Target, a bacterial DUF1737 domain-containing protein: MADAPLTYRLLTGPDDHAFCQRVSDAIAEGYVLYGSPSVTSNGGQVIAAQAVVLPGFNATVGSESAQ

Starting antibody Fv: VH: QVQLVQSGAEVKKPGASVKVSCKASGYTFTDYLIHWVRQAPGQGLEWMGYISPDSGDTSYHQNFKDRVTMTRDTSISTAYMELSRLRSDDTAVYYCARTSYSDGRLIGMAIWGQGTTVTVSS VL: DIVMSQSPSSLSASVGDRVTITCKSSQSLYSSFNEKELLAWYQQKPGKSPKLLIYWASNRESGVPDRFSGSGSGTDFTLTISSLQPEDFATYYCQQLYRPSTFGQGTKLEIK

The site had two parts. The light chain (LC) met a target helix bearing Asp25, Ala28 and Glu29, beside the strand residues Arg9, Leu11 and Val52. The heavy chain (HC) mainly met two loops, around Pro5 and Pro55. Binder residues carry HC or LC below, target residues have no prefix, and numbering is sequential along each chain. All structures and outcomes were computed, not measured in an assay. Each round was compared with the reference, the best design up to that point.

## Round 1: HC S52Y

HC Ser52, hydrogen-bonded to the Pro55 backbone, became tyrosine. When this edit entered the starting design, predicted binding weakened, and it was dropped. The ring lay against Leu54, Pro55 and Gly56, but the hydrogen bond was gone. Tyrosine was probably too bulky so close to the loop.

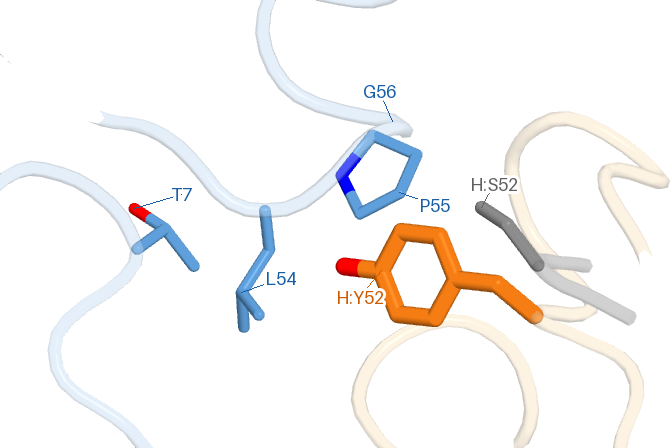
HC S52Y is shown with the old side chain gray, the new one orange, and target Thr7, Leu54, Pro55 and Gly56 blue. These views use one predicted model apiece and draw its polar contacts as dashes; only those that persist from model to model count as bonds in the text.

## Round 2: LC L38D

LC Leu38, which rested against Glu29, became aspartate. In this binder, the edit reduced predicted binding and was discarded. The new carboxylate sat near that of Glu29, so charge repulsion had likely replaced useful packing.

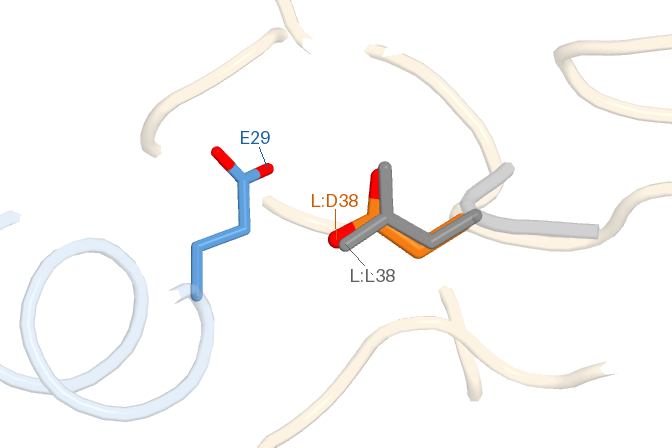
LC L38D is shown beside target Glu29.

## Round 3: HC D31Y/LC N34P

HC Asp31 grazed Pro5 and Phe57, while LC Asn34 hydrogen-bonded to Glu29. Once both were replaced, computed recognition deteriorated sharply, and the reference stood. No reliable pose emerged. Proline cannot donate a hydrogen bond and may have distorted the LC loop, though the tyrosine could also have contributed.

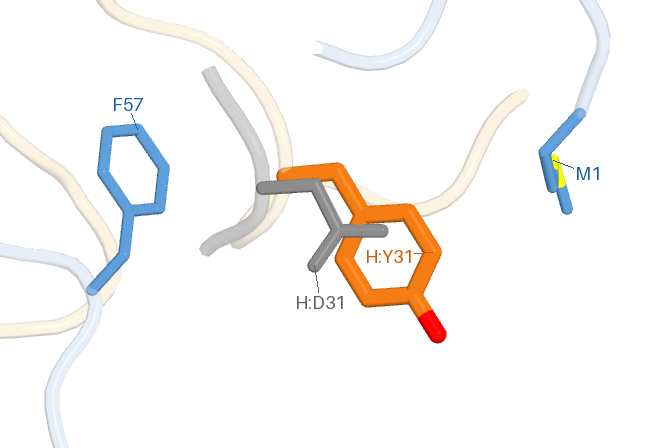
HC D31Y is shown with target Met1 and Phe57.

## Round 4: HC Y101L/G104R

HC Tyr101 lay against Ala4 and Pro5, and HC Gly104 shared a backbone hydrogen bond with Leu6. When the pair was introduced, predicted binding weakened greatly, and neither edit was kept. The variant could not be placed with confidence. Losing the ring, or crowding a close backbone approach with arginine, might have been responsible.

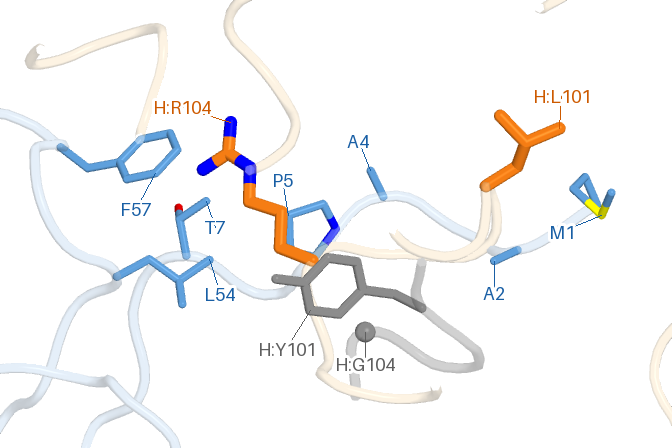
HC Y101L/G104R is laid onto the reference pose, near target Ala4, Pro5, Thr7 and Leu54.

## Round 5: HC S55T/I111D

HC Ser55 touched Gly56, whereas HC Ile111 had no lasting target contact. The two edits reduced modelled binding and were set aside. HC Thr55 only brushed Pro55, and LC Phe33 lost its packing against Glu29. Threonine's branch may have fitted poorly, or the new charge may have unsettled the antibody itself.

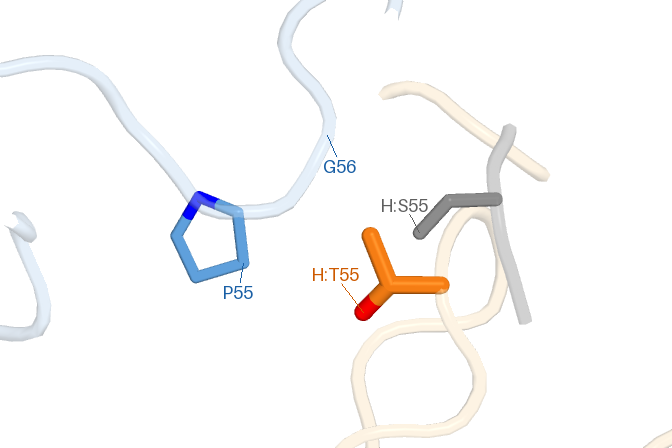
HC S55T is shown with target Pro55 and Gly56.

## Round 6: HC Y101F/LC F33D

HC Tyr101 contacted Ala4 and Pro5. LC Phe33 nestled among Arg9, Leu11, Asp25, Ala26, Glu29, Tyr31 and Val52, its backbone hydrogen-bonded to Arg9. With both edits made, predicted recognition deteriorated severely, and the reference remained. There was no dependable pose to inspect. Putting a charge into that partly hydrophobic pocket seemed costlier than removing a hydroxyl, but the effects were not separated.

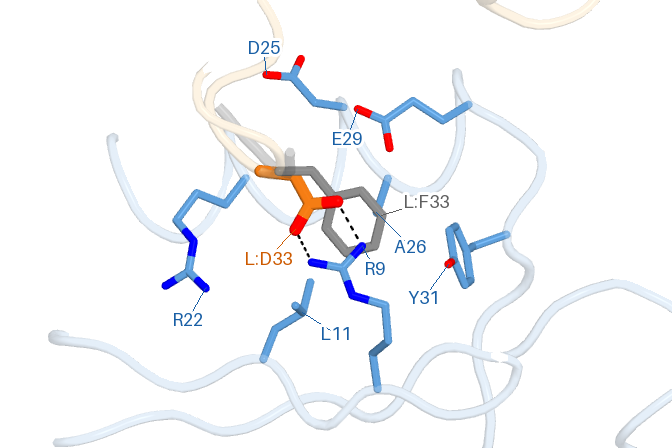
LC F33D is shown among target Arg9, Leu11, Asp25, Ala26, Glu29 and Tyr31.

## Round 7: HC Y101I/L106K

Isoleucine replaced the HC Tyr101 ring beside Ala4 and Pro5, and lysine replaced HC Leu106, which leaned on Glu29. When these edits entered the reference, computed binding became much weaker, and both were dropped. The pose was uncertain. Lysine might have paired with Glu29, but any such benefit was apparently outweighed by changed packing at one or both positions.

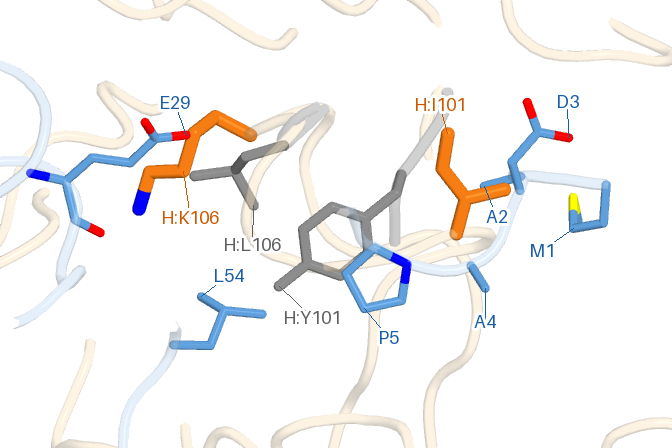
HC Y101I/L106K is laid onto the reference pose, near target Ala4, Pro5 and Glu29.

## Round 8: HC S52T/LC S31I

HC Ser52 bonded to the Pro55 backbone, and LC Ser31 scarcely reached Asp25. In this binder, the pair reduced predicted binding and was not retained. HC Thr52 packed against Pro55 and LC Ile31 against Asp25, but the pose shifted. Although HC Arg98 gained a salt bridge to Asp3, LC Ser32 lost a hydrogen bond to Asp25, LC Phe33 left Val52, and LC Leu38 left Glu29. The branched side chains may have pushed the binder from its seat.

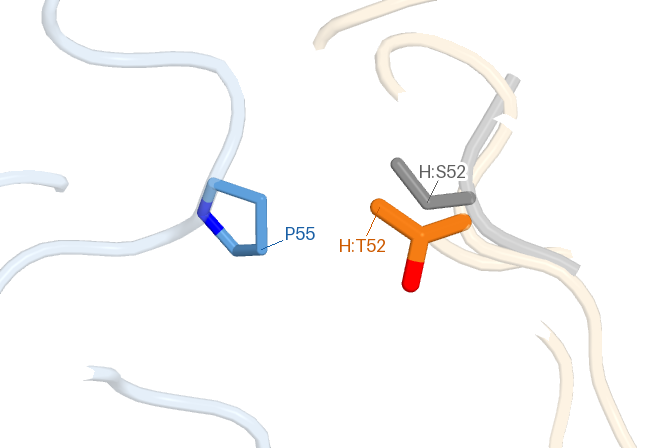
HC S52T is shown beside target Pro55, with the old binder laid onto the new pose.

## Round 9: HC L33F/S102I

HC Leu33 made no consistent target contact, and HC Ser102 skimmed Asp3. Once both were changed, predicted recognition improved, and the variant became the reference. HC Phe33 reached Leu54 and Phe57, while HC Ile102 found no stable partner. HC Tyr32 gained packing against Asp3 and HC Ser52 a bond to the Gly56 backbone, though LC Phe33 lost contact with Glu29. A closer fit to the target loops may have helped, but neither edit could be credited alone.

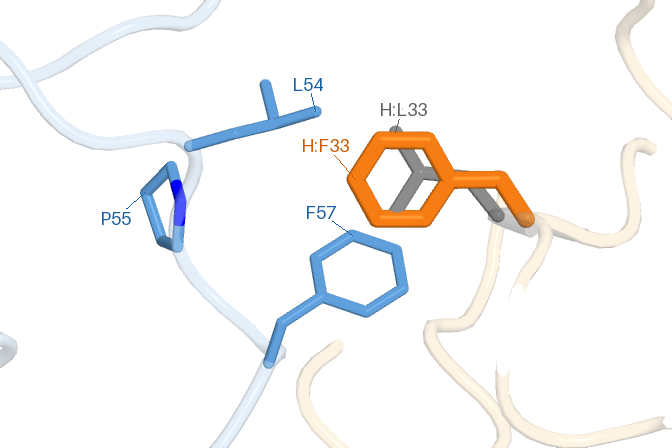
HC L33F is shown with target Leu54, Pro55 and Phe57.

## Round 10: HC R98N/LC F33Y

HC Arg98 had no persistent target contact, while LC Phe33 filled the pocket between helix and strands. When the edits were introduced, modelled binding weakened drastically, and both were discarded. No trustworthy pose resulted. The pocket may have lacked room for a hydroxyl, or the arginine may have supported its own loop.

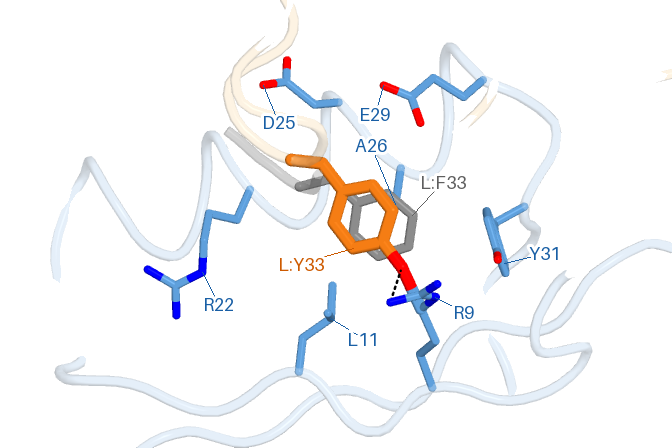
LC F33Y is shown among target Arg9, Leu11, Asp25, Ala26, Glu29 and Tyr31.

## Round 11: HC D57H

HC Asp57, which touched Gly56, became histidine. This single edit boosted predicted binding and was carried forward. HC His57 covered both Pro55 and Gly56, and HC Ser52 gained contact with Phe57. A largely neutral ring probably suited this uncharged stretch better than a carboxylate.

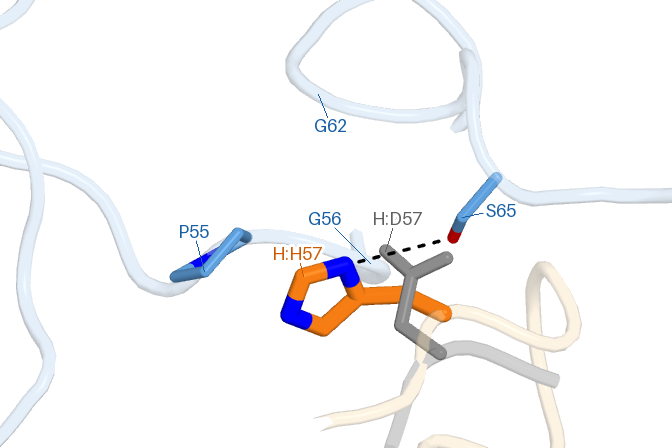
HC D57H is shown with target Pro55, Gly56, Gly62 and Ser65.

## Round 12: HC F33D/D54N

HC Phe33 lay against Leu54 and Phe57, while HC Asp54 touched Phe57 and bonded to the Asn58 backbone. With both replaced, computed recognition deteriorated steeply, and the reference stood. HC Asp33 held no regular contact, HC Asn54 bonded to the Gly56 backbone instead, and HC Ser52 lost its hold on Gly56 and Phe57. Charge beside a hydrophobic patch, the redirected hydrogen bond, or both could have caused the loss.

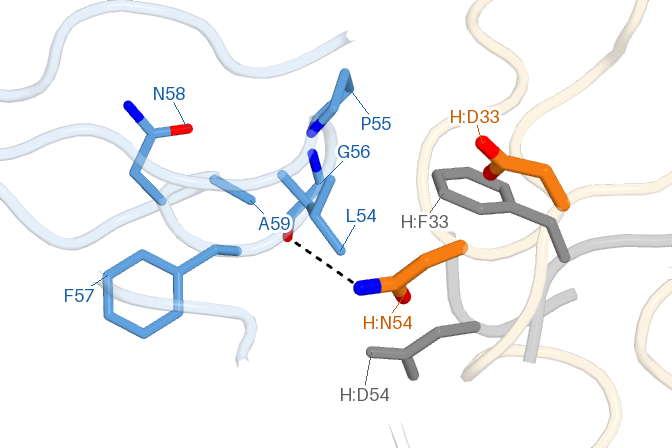
HC F33D/D54N is shown along the target loop from Leu54 to Ala59.

## Round 13: HC Y101I

HC Tyr101, the partner of Ala4 and Pro5, was now changed alone. When isoleucine entered the reference, predicted binding weakened greatly, and the edit was rejected. HC Ile101 touched Asp3, Ala4 and Pro5, yet HC Tyr32 lost Pro5, HC Ser52 lost Phe57, and LC Asn34 lost a hydrogen bond to Arg9. The flat ring seemed to position the wider interface in a way that an aliphatic side chain could not.

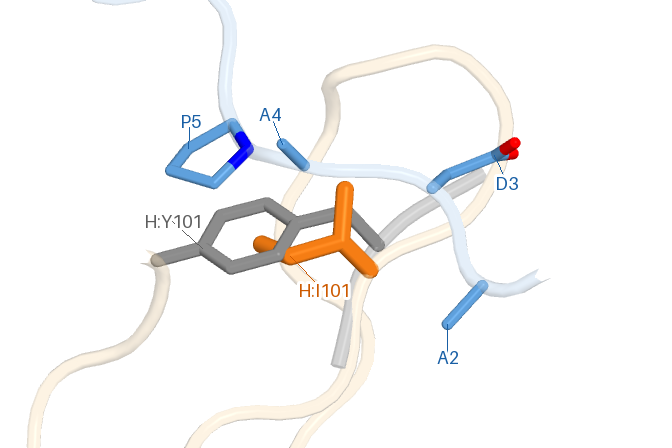
HC Y101I is shown with target Ala2, Asp3, Ala4 and Pro5.

## Round 14: HC D31N/LC F33N

HC Asp31 lightly touched Pro5 and Phe57, and LC Phe33 occupied its pocket. The two asparagines sharply reduced modelled binding and were dropped. HC Asn31 kept the same faint contacts. LC Asn33 hydrogen-bonded to Arg9 and Glu29 but packed only against Ala26, suggesting that polar bonds did not repay the loss of a buried ring.

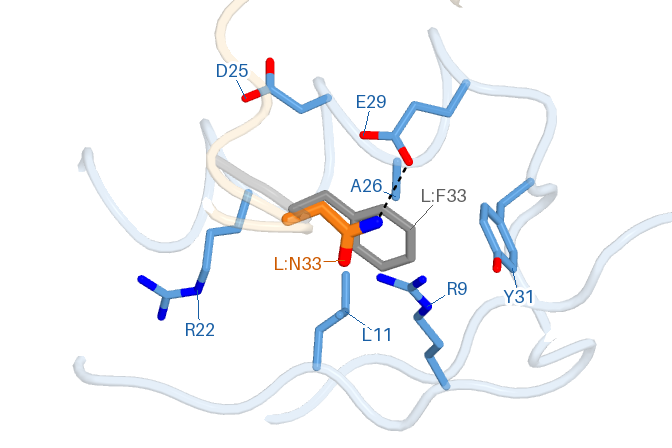
LC F33N is shown among target Arg9, Leu11, Asp25, Ala26, Glu29 and Tyr31.

## Round 15: HC G56Q/LC S32R

HC Gly56 had no settled target contact. LC Ser32 touched Arg22 and bonded to Asp25 through both backbone and side chain. After these edits, predicted recognition continued essentially unaltered, so the reference was retained. HC Gln56 remained unengaged, while LC Arg32 kept the backbone bond and lay along Gln21 and Arg22. Gains and losses, here and around Gly56 and Phe57, appeared to cancel.

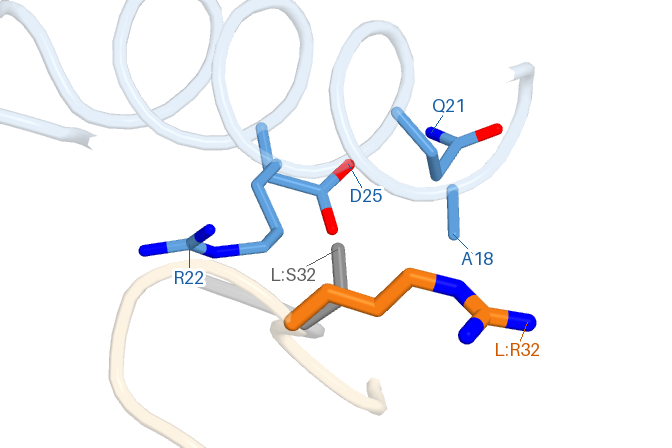
LC S32R is shown with target Ala18, Gln21, Arg22 and Asp25.

## Round 16: HC S52A/LC N34S

HC Ser52 bonded to the Gly56 backbone and touched Gly56 and Phe57, while LC Asn34 bonded to Arg9 and Glu29. When both were shortened, predicted binding improved, giving a new reference. HC Ala52 still touched Gly56, and LC Ser34 kept the Glu29 bond. New backbone hydrogen bonds ran from HC Asp54 to Asn58 and from HC Asp103 to Asp3, despite the latter pair's like charges. One or both smaller side chains may have let neighbouring residues settle closer.

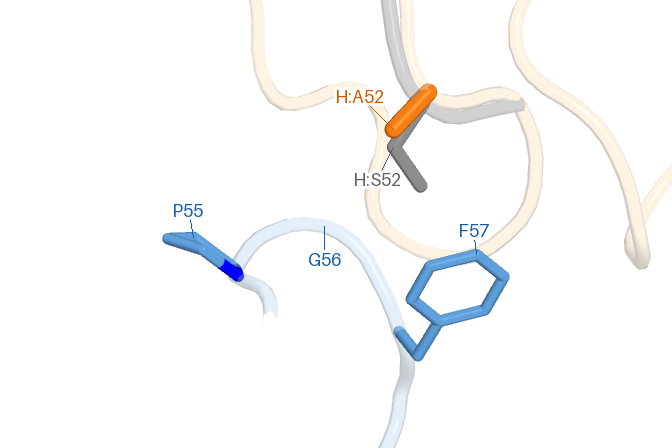
HC S52A is shown with target Pro55, Gly56 and Phe57.

## Round 17: HC D31Q/F33N

HC Asp31 grazed Ala4, Pro5 and Phe57, and HC Phe33 rested on Leu54 and Phe57. In this binder, the pair did not appreciably alter predicted binding and was not adopted. HC Gln31 brushed Pro5 and Phe57, and HC Asn33 hardly reached Phe57. The ring thus seemed dispensable here, which the contacts did not explain.

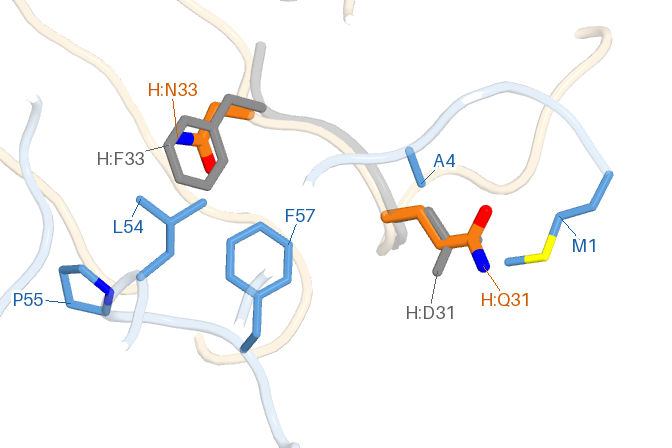
HC D31Q/F33N is shown with target Ala4, Leu54, Pro55 and Phe57.

## Round 18: HC D54G/LC S31D

HC Asp54 packed against Phe57 and Asn58 and hydrogen-bonded to the latter, while LC Ser31 now bonded to Glu29. Once both edits were made, computed recognition deteriorated severely, and the reference stood. No pose could be assigned reliably. Glycine removed a bonding side chain and aspartate brought negative charge toward an acidic helix, so either could have been responsible.

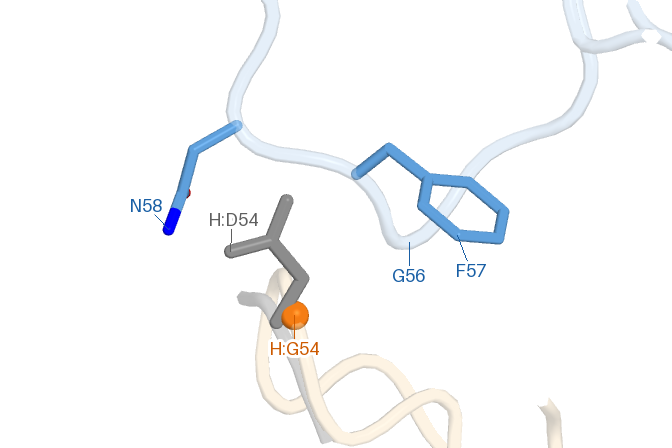
HC D54G is laid onto the reference pose, beside target Gly56, Phe57 and Asn58.

## The resulting design

The best design came from round 16. It carried HC L33F/S52A/D57H/S102I and LC N34S, and its predicted binding was far better than that of the starting Fv.

Final sequence: VH: QVQLVQSGAEVKKPGASVKVSCKASGYTFTDYFIHWVRQAPGQGLEWMGYIAPDSGHTSYHQNFKDRVTMTRDTSISTAYMELSRLRSDDTAVYYCARTSYIDGRLIGMAIWGQGTTVTVSS VL: DIVMSQSPSSLSASVGDRVTITCKSSQSLYSSFSEKELLAWYQQKPGKSPKLLIYWASNRESGVPDRFSGSGSGTDFTLTISSLQPEDFATYYCQQLYRPSTFGQGTKLEIK

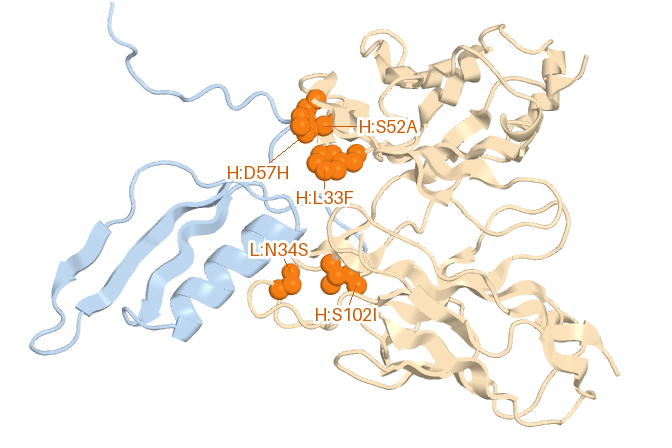
The whole final complex is shown with the target pale blue, the binder pale orange, and side chains that differ from the start as orange spheres.

On the helical side, the predictions favored phenylalanine at LC 33, seated in the pocket lined by Leu11, Ala26, Tyr31 and Val52. Around it, serines at LC 31, 32 and 34 hydrogen-bonded to Asp25 or Glu29, LC Leu38 packed against Glu29, and LC Tyr98 and LC Arg99 held Ala28. Added negative charge near this helix was disfavored, most clearly at LC 38. Every replacement of LC Phe33 fared badly, as did proline at LC 34, though always alongside another edit.

At the target loops, the predictions favored tyrosine at HC 101 against Ala4 and Pro5, and histidine over aspartate at HC 57 against Pro55 and Gly56, both supported by single edits. Paired edits pointed less firmly to a small residue at HC 52, aspartate at HC 54 beside Asn58, glycine at HC 104 beside Leu6, and an uncharged residue at HC 33. The changes to avoid on this side were bulk at HC 52 and an aliphatic side chain at HC 101, even when the newcomer touched more of the target.